User: The target is an alginate lyase 2 domain-containing protein from Mesangiospermae.

Target sequence: MPQLIYSSGVWQFEGYGYIPSGTSGASVMQIFGAAEHATTLMLHVYDGRLTYYHDDARVVDACIYDRWFRLNVVHDVAASNVTVFVDGELRLSVPGRGGDAHYFKFGVYGQTSNGMSNRMESWWRDVKVFTKC

Starting minibinder: DAWREEPRERVYVSNDPTDDGAPRMVLGGRGRLVVVVARTADDAIEAIERVRSRPDVQLVVTLQADSKEEARAELEKLIERFGDRIKRLRPPPR

Co-folded model of the target and the binder:
């Protein structure tokens, strides 16, 4: 059984996503695991903006709704860095959060604090995971 | 430094916040994955009807109501309408 969790190295999530308008308050992609937090990365959707968590100063894409986009997320554990690309363009570079156990998640995770729509959707195709040799 | 593709099982589908493997309704075949979280069966039905006739879509639906009992009641409405297509996913490691 392949191991879900990684603890070192350089790892990449790639997937083609589609988020219909009307979805708000969702985390659609995550790196789970950190030293003092549950996650190293969450990408949230609120009102058509894809952001680093709910940080309006760190917008990954301002107009994410109703189109297919290619998402690439690279986590370099030793360098403690996460980079996010949309349609091949570098959109975000942030520090990692430490920890020795991580895995990628995607889909919909409702953010129950506020702004969560009654129905949240994400569509995905061609999801792949890579590691550097 | 070349990239090596890993098996698909290295990524977890669905961000269900519970670790108890809450039941999910799974419909459709292989292809594009549609993940839906909805508060009520009525909200989920709209999404299901939009995609159920598409042969290359797999749909995963989770209900997120105000209580566990409410979520199960809403799920039972979906089962009644769409049959017994419940699949329980194992929770990811913590």
């Amino acid at each position: 059984m392949p191991q879900l969790i990684y603890s070192s190295g350089v790892w990449q999530f790639e997937g083609y996503g589609y988020i219909p308008s009307g979805t708000s308050g969702a985390s659609v992609m995550q790196i789970f695991g950190a030293a003092e937090h549950a996650t190293t990365l969450m990408l949230h959707v609120y009102d058509g903006r894809l952001t680093y968590y709910h940080d309006d100063a760190r917008v990954v894409d301002a107009c994410i709704y109703d189109r297919w986009f290619r998402l690439n997320v690279v986590h370099d554990v030793a360098a403690s860095n996460v980079t996010v690309f949309v349609d091949g363009e570098l959109r975000l570079s942030v520090p990692g959060r430490g920890g020795d156990a991580h895995y990628f998640k995607f889909g919909v995770y409702g953010q129950t604090s506020n702004g969560m729509s009654n129905r949240m959707e994400s569509w995905w195709r061609d999801v792949k995971v890579f590691t550097k040799c | 430094d070349a990239w090596r593709e890993e098996p698909r099982e290295r990524v977890y589908v669905s961000n269900d916040p519970t670790d108890d493997g809450a039941p999910r309704m799974v419909l459709g075949g292989r292809g594009r994955l549609v993940v839906v979280v909805a508060r009520t069966a009525d909200d989920a039905i709209e999404a299901i009807e939009r995609v159920r006739s598409r042969p290359d879509v797999q749909l995963v639906v989770t209900l997120q109501a105000d209580s566990k009992e409410e979520a199960r009641a809403e799920l039972e409405k979906l089962i009644e309408r769409f049959g017994d297509r419940i699949k329980r996913l194992r929770p990811p490691p913590r």

Reply: Every structure and binding outcome here is a computed prediction, not a measurement.

User: Does Arg8Val/Arg32Leu make this a weaker binder?

Reply: Not weaker; it is predicted to be stronger, in fact. In a binder loop, Arg8 only grazes the target, whereas Val8 rests against target Lys128. On the binder's second strand, Leu32 keeps arginine's contact with target Trp68 and trades Arg125 for Trp123. A nonpolar side chain plausibly suits these tryptophans, though either mutation could supply the gain. Both carry forward.

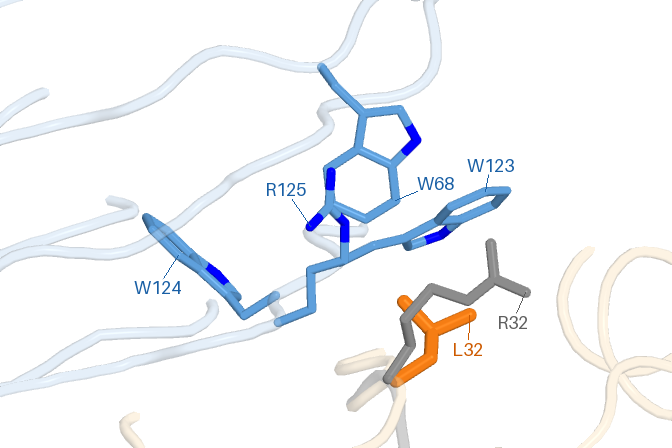
Arg32Leu near target Trp68, Trp123 and Arg125, with the old side chain gray, the new one orange and target residues blue. Throughout, dashed lines are the polar contacts of just the one model drawn; some don't hold up in repeat predictions, and the text doesn't count them.

User: Suppose someone swaps in Val35Gln/Val37Phe/Glu46Tyr. Is that an upgrade?

Reply: No, a large predicted downgrade. The second strand keeps its backbone hydrogen bonds, but Gln35 puts a polar amide against target Val108, and bulky Phe37 extends to target Gly110 and Met116. On the binder's helix, Tyr46 still touches target Arg119 but loses glutamate's salt bridge. Any of these could be costly.

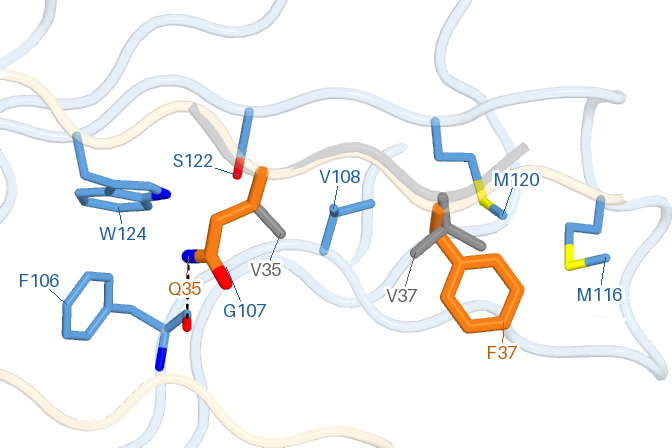
Val35Gln and Val37Phe near target Val108, Met116 and Met120.

User: Rate Val8Ile/Arg54Lys as a modification.

Reply: Neutral, by the prediction, so it is not kept. Ile8 meets target Lys128 just as valine does. Lys54 settles against target Trp123, which arginine only brushes, without evident benefit.

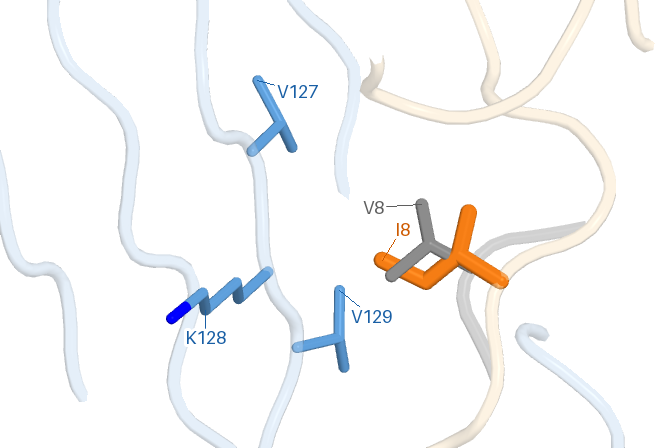
Val8Ile beside target Val127, Lys128 and Val129.

User: Does Leu32Val/Leu33Arg/Ala38Pro weaken binding?

Reply: Yes, predicted binding is far weaker. All three lie on the second strand. The shorter Val32 loses target Trp68, Arg33 brings a charge against target Phe106, and Pro38 gives up alanine's contact with target Arg119. Proline also lacks a backbone NH and may distort the strand.

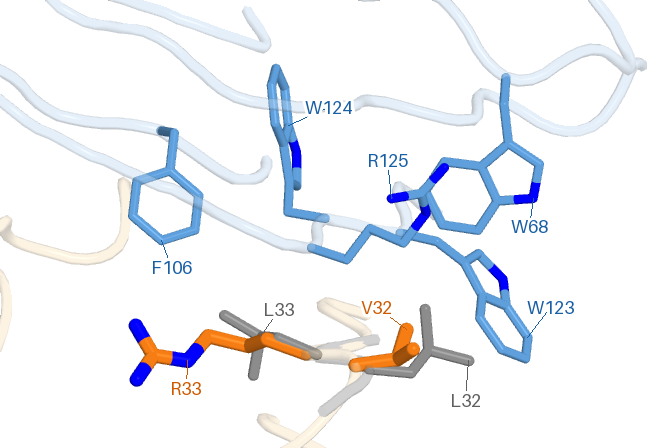
Leu33Arg and Leu32Val near target Trp68, Phe106 and Trp123.

User: Would Arg10Val/Tyr12Phe/Gly31Ala be an upgrade?

Reply: No, a modelled downgrade. Binder position 10 exchanges a hydrogen bond to target Pro2 for contact with Phe106. Phe12 loses tyrosine's packing on target Tyr103 and its backbone bond to Phe106, while position 31 stays peripheral. The binder's loop appears to rearrange, with Ser14 losing backbone bonds too.

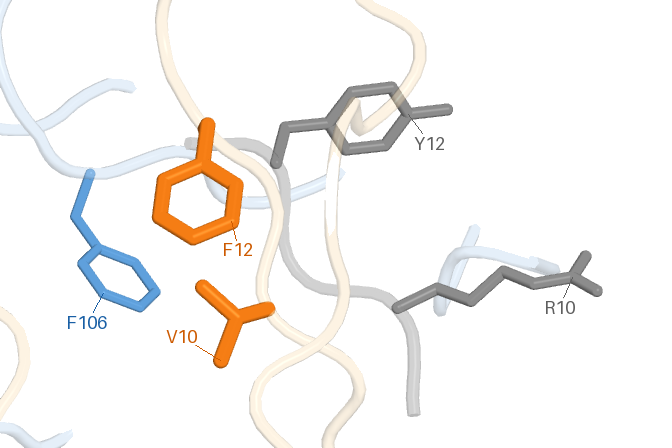
Tyr12Phe and Arg10Val near target Phe106, with the old binder overlaid on the new pose.

User: How would you rate Tyr12Leu/Arg50Gly?

Reply: Harmful, according to the prediction. Leu12 retains tyrosine's contacts and adds target Gln3. Gly50, however, forfeits a salt bridge to target Glu121 and contact with Trp123, and glycine may also loosen the binder's helix.

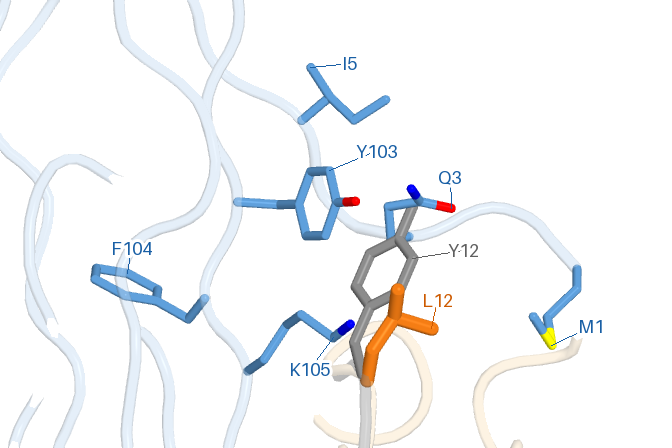
Tyr12Leu beside target Gln3, Tyr103 and Lys105.

User: I wonder whether Arg10Gln/Val34Leu/Val35Phe makes a weaker binder.

Reply: No, it is predicted to be stronger, and becomes the best design so far. On the second strand, Phe35 keeps valine's contacts with target Gly107 and Val108 and also reaches Phe106 and Trp124. Leu34 stays on target Trp123, while Gln10 moves from target Pro2 and Gln3 to Met1. A ring filling an aromatic patch is an appealing explanation, but its effect is not isolated. All three carry forward.

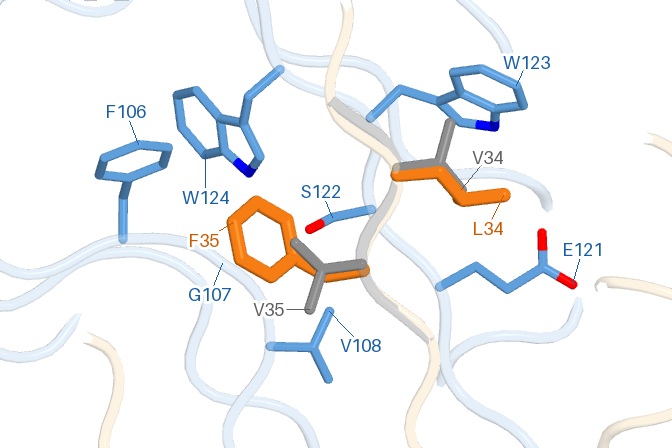
Val35Phe and Val34Leu among target Phe106, Val108, Trp123 and Trp124.

User: Suppose Ser14Ala/Arg90Gly goes in. An upgrade?

Reply: No, more of a wash in the prediction, and it is not kept. Unlike the loosely placed serine, Ala14 packs and forms a backbone bond with target Phe106. Binder position 90 has no lasting contact either way.

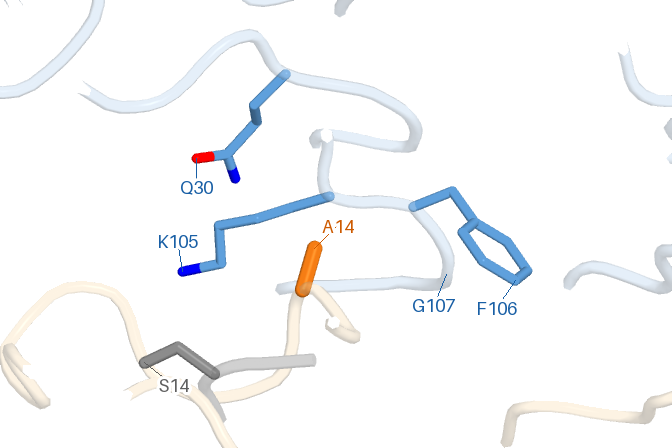
Ser14Ala near target Lys105 and Phe106, with the old binder overlaid on the new pose.

User: Rate Trp3Val/Ser14Ala/Gly29Ser.

Reply: Harmful, as modelled. On the binder's first strand, Trp3 nestles among target residues including Val10, Trp11, Val74 and Phe130. Val3 holds none of them, the pose shifts, and neighboring Arg4 and Glu5 lose contacts. Neither Ala14 nor Ser29 engages the target. The large ring probably anchors this strand.

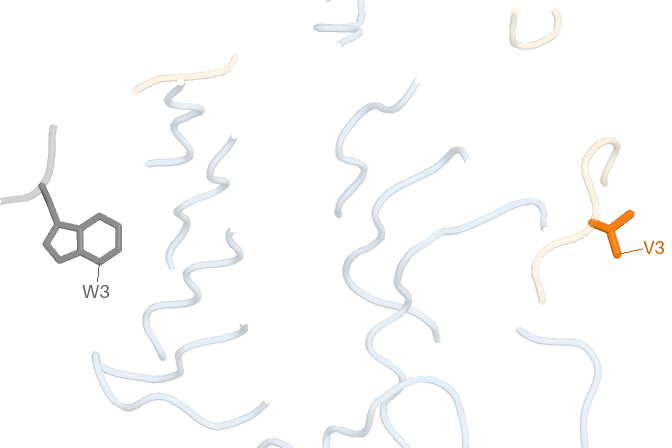
Trp3Val, with the old binder overlaid on the new pose and no target residue near enough to draw.

User: Is the binder weaker with Glu6Gln/Tyr12Lys?

Reply: Yes, it is predicted to be weaker. In the loop, Gln6 loses glutamate's hydrogen bond to target Thr131 but adds packing on Leu4 and Trp11. Lys12 gains backbone bonds to target Phe104 and Phe106. These gains leave the decline poorly explained, though lysine near target Lys105 may be unfavorable.

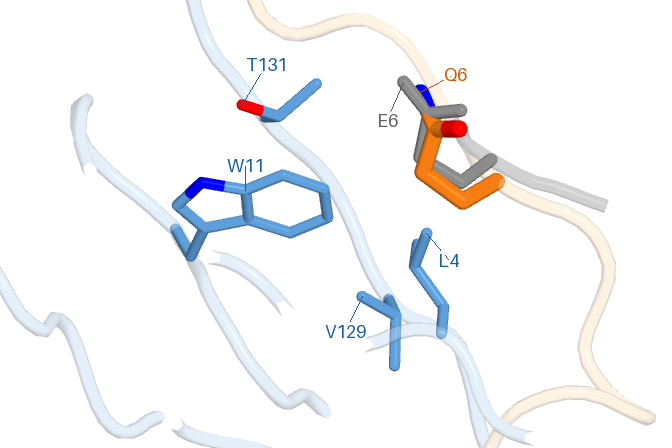
Glu6Gln among target Leu4, Trp11, Val129 and Thr131.

User: Would swapping in Tyr12Lys/Pro23Val be an upgrade?

Reply: No, a predicted downgrade. Lys12 leans on target Gln3, which tyrosine only skims, and Val23 loses proline's faint contact with target Tyr103. Binder Glu6 also loses its bond to target Thr131, but no clear cause emerges.

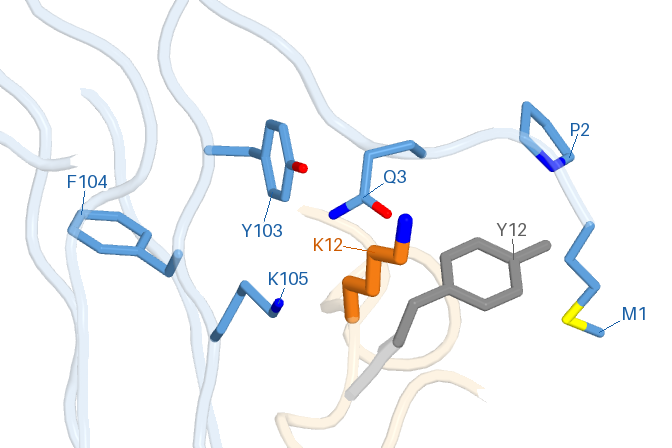
Tyr12Lys near target Gln3, Tyr103 and Lys105.

User: How does Asp1Ser/Ser14Ala rate?

Reply: Neutral, as computed, so neither stays. Ser1 sits more firmly against target Lys132, and Ala14 gains a backbone bond to target Phe106 and packing on Gly107. Extra loop contacts need not improve a design.

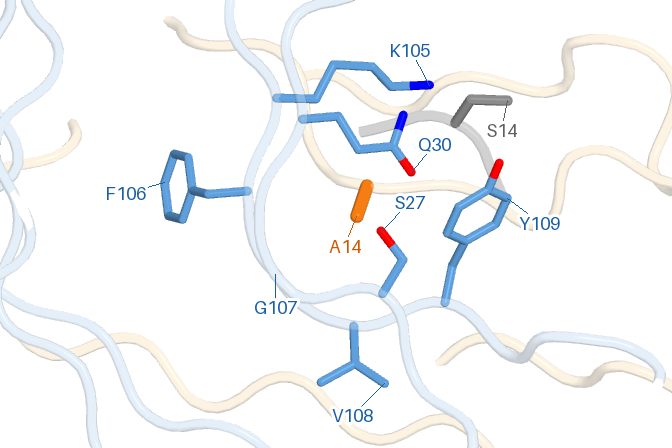
Ser14Ala near target Phe106 and Gly107, with the old binder overlaid on the new pose.

User: Does Val13Pro/Val37Asn weaken binding?

Reply: Yes, weaker binding is expected. Asn37 preserves valine's contacts with target Val108 and Met120, but a polar amide probably suits those greasy side chains less well. Pro13 gains packing on target Phe106 while constraining the loop.

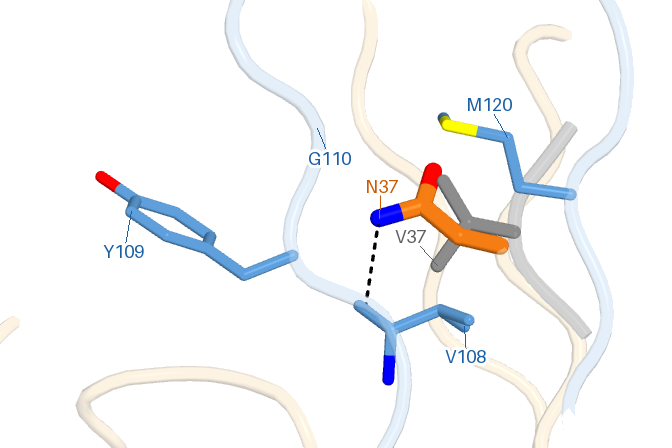
Val37Asn beside target Val108 and Met120.

User: Suppose someone tries Asn15Leu/Asp20Thr/Arg39Met. An upgrade?

Reply: No, a steep predicted downgrade. Just past the second strand, Arg39 touches target Met116 and makes a backbone bond with Asn118; Met39 merely rests on Asn118. Leu15 loses a glancing contact with target Tyr109, and position 20 remains uninvolved. The lost bond may matter, though the contacts hardly explain so large a drop.

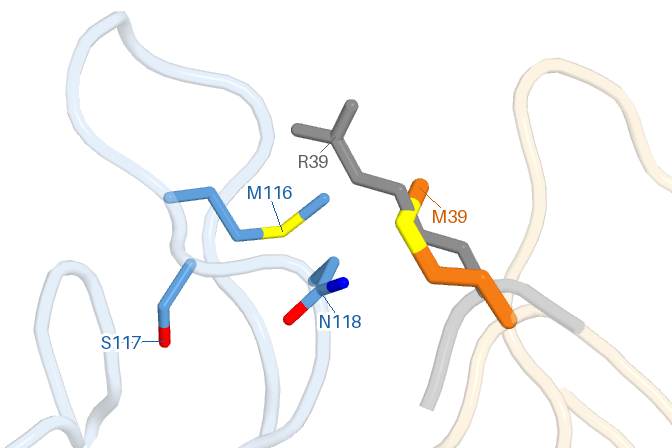
Arg39Met near target Met116, Ser117 and Asn118.

User: Rate Arg4Asn/Ser14Trp.

Reply: Very harmful, the prediction says. Asn4 loses the first strand's backbone bond to target Thr131, Trp14 finds no stable partner, and the pose shifts. Asparagine may support the strand poorly, or tryptophan may be too bulky for the loop.

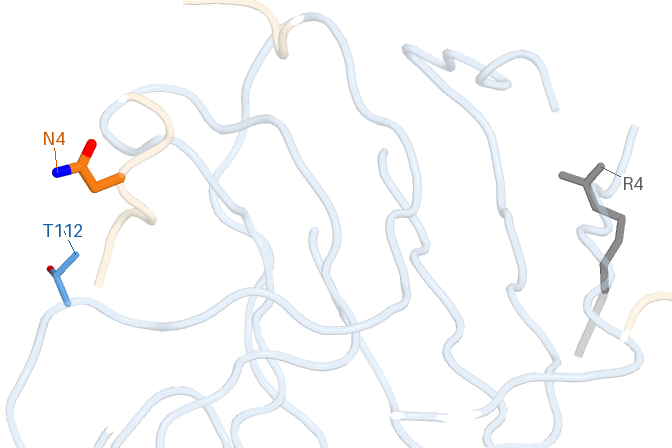
Arg4Asn with target Thr112, the old binder overlaid on the new pose.

User: Does Glu5Gln/Pro23Phe make a weaker binder?

Reply: Yes, much weaker in the prediction. On the first strand, Gln5 still lies against target Lys128 and Phe130 but lacks a charge to complement the lysine. Phe23 loses proline's light touch on target Tyr103 and may reshape its loop. The contacts alone don't account for the size of the loss.

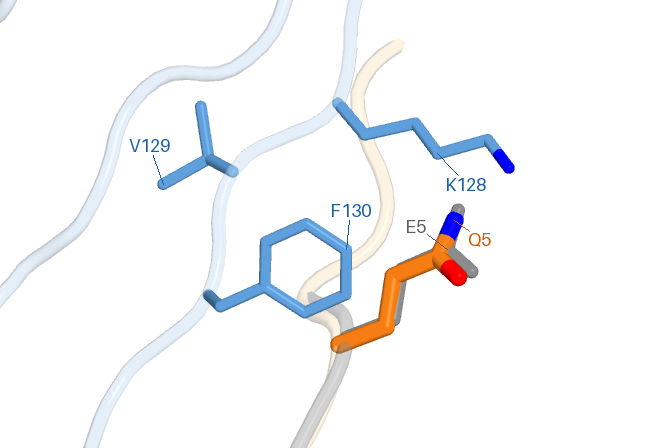
Glu5Gln beside target Lys128 and Phe130.

User: Would Ser14Asp/Leu33Tyr/Glu46Asp be an upgrade?

Reply: No, a computed downgrade, despite a new salt bridge from Asp14 to target Lys105. Tyr33 keeps leucine's contacts with target Phe106 and Trp124, and Asp46 still pairs with target Arg119. Binder Arg39 loses its backbone bond to target Asn118, suggesting a poorer fit at the strand's end.

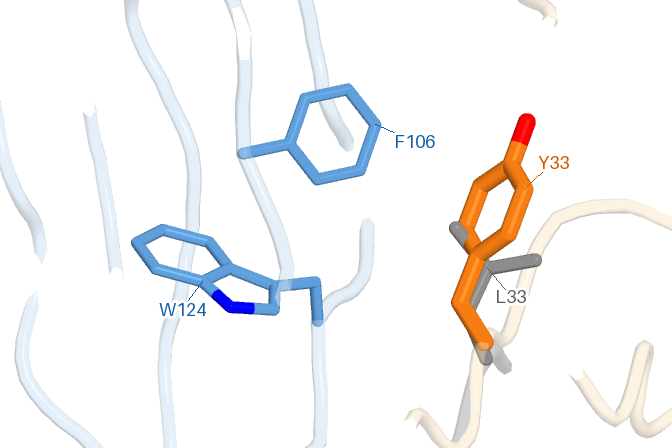
Leu33Tyr against target Phe106 and Trp124.

User: How would you rate Glu5Tyr/Glu46Arg?

Reply: Predicted to be harmful. Tyr5 retains contact with target Lys128 and Phe130, but Arg46 loses the salt bridge to target Arg119, and the pose shifts. Repulsion between the arginines is a plausible contributor.

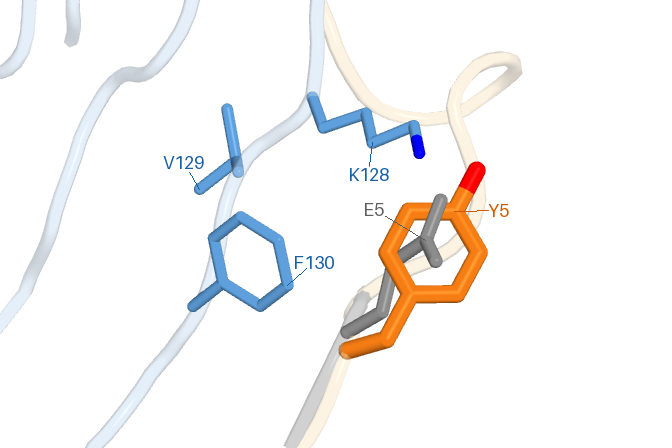
Glu5Tyr near target Lys128 and Phe130.

User: Is binding weaker with Glu5Asp/Ala38Gly/Arg50Ser?

Reply: Yes, as modelled. Each side chain shrinks and loses a target partner: Asp5 no longer reaches Lys128, Gly38 leaves Arg119, and Ser50 drops the salt bridge to Glu121. Their shares in the decline can't be separated.

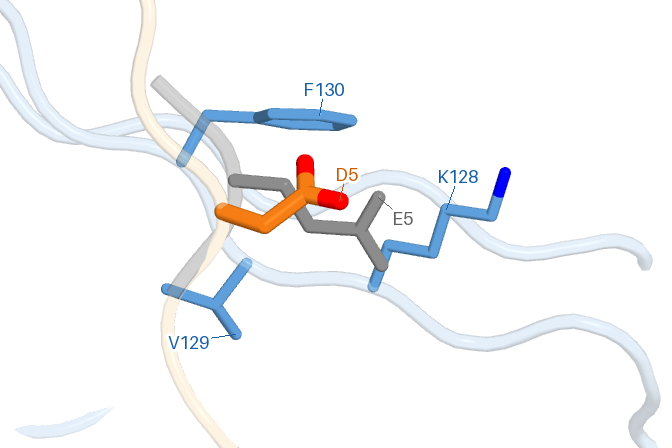
Glu5Asp near target Lys128 and Phe130.

User: Which design is best overall?

Reply: The one carrying Arg8Val/Arg10Gln/Arg32Leu/Val34Leu/Val35Phe. It is predicted to bind far better than the start, with a confidently modelled interface.

Final sequence: DAWREEPVEQVYVSNDPTDDGAPRMVLGGRGLLLFVVARTADDAIEAIERVRSRPDVQLVVTLQADSKEEARAELEKLIERFGDRIKRLRPPPR

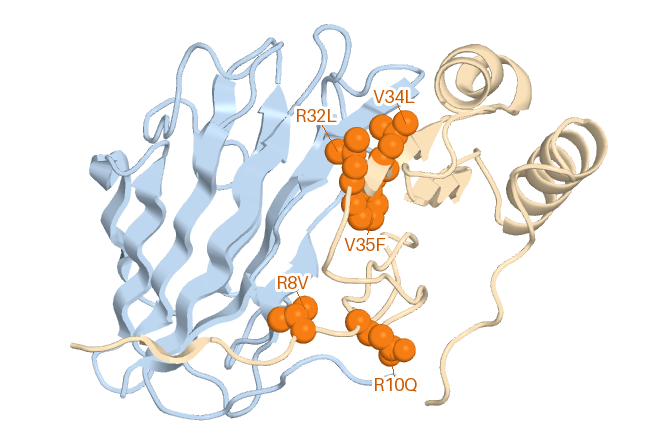
The final complex, with the target pale blue, the binder pale orange and the side chains that differ from the start as orange spheres.

User: What does this target want from a binder?

Reply: The predictions favor two binder strands that hydrogen-bond to the target's backbone. The first carries a large aromatic, Trp3, against target Trp11 and Phe130, with Glu5 beside target Lys128 and Glu6 just beyond, bonding to Thr131. The second does best with nonpolar side chains: leucines at 32 to 34 against the target's aromatic rings, Phe35 reaching Phe106 and Trp124, Val37 on Val108 and Met120, and Ala38 on Arg119. The helix adds complementary charges, Glu46 for target Arg119 and Arg50 for target Glu121.

The predictions disfavor variants that shrink Trp3, put polar residues or proline into the second strand, break those salt bridges, or lose the backbone bonds at binder positions 4 and 39. Every variant replacing Glu5, Tyr12 or Pro23 also fares worse. Since the mutations always come in groups, these preferences for single positions remain inferences.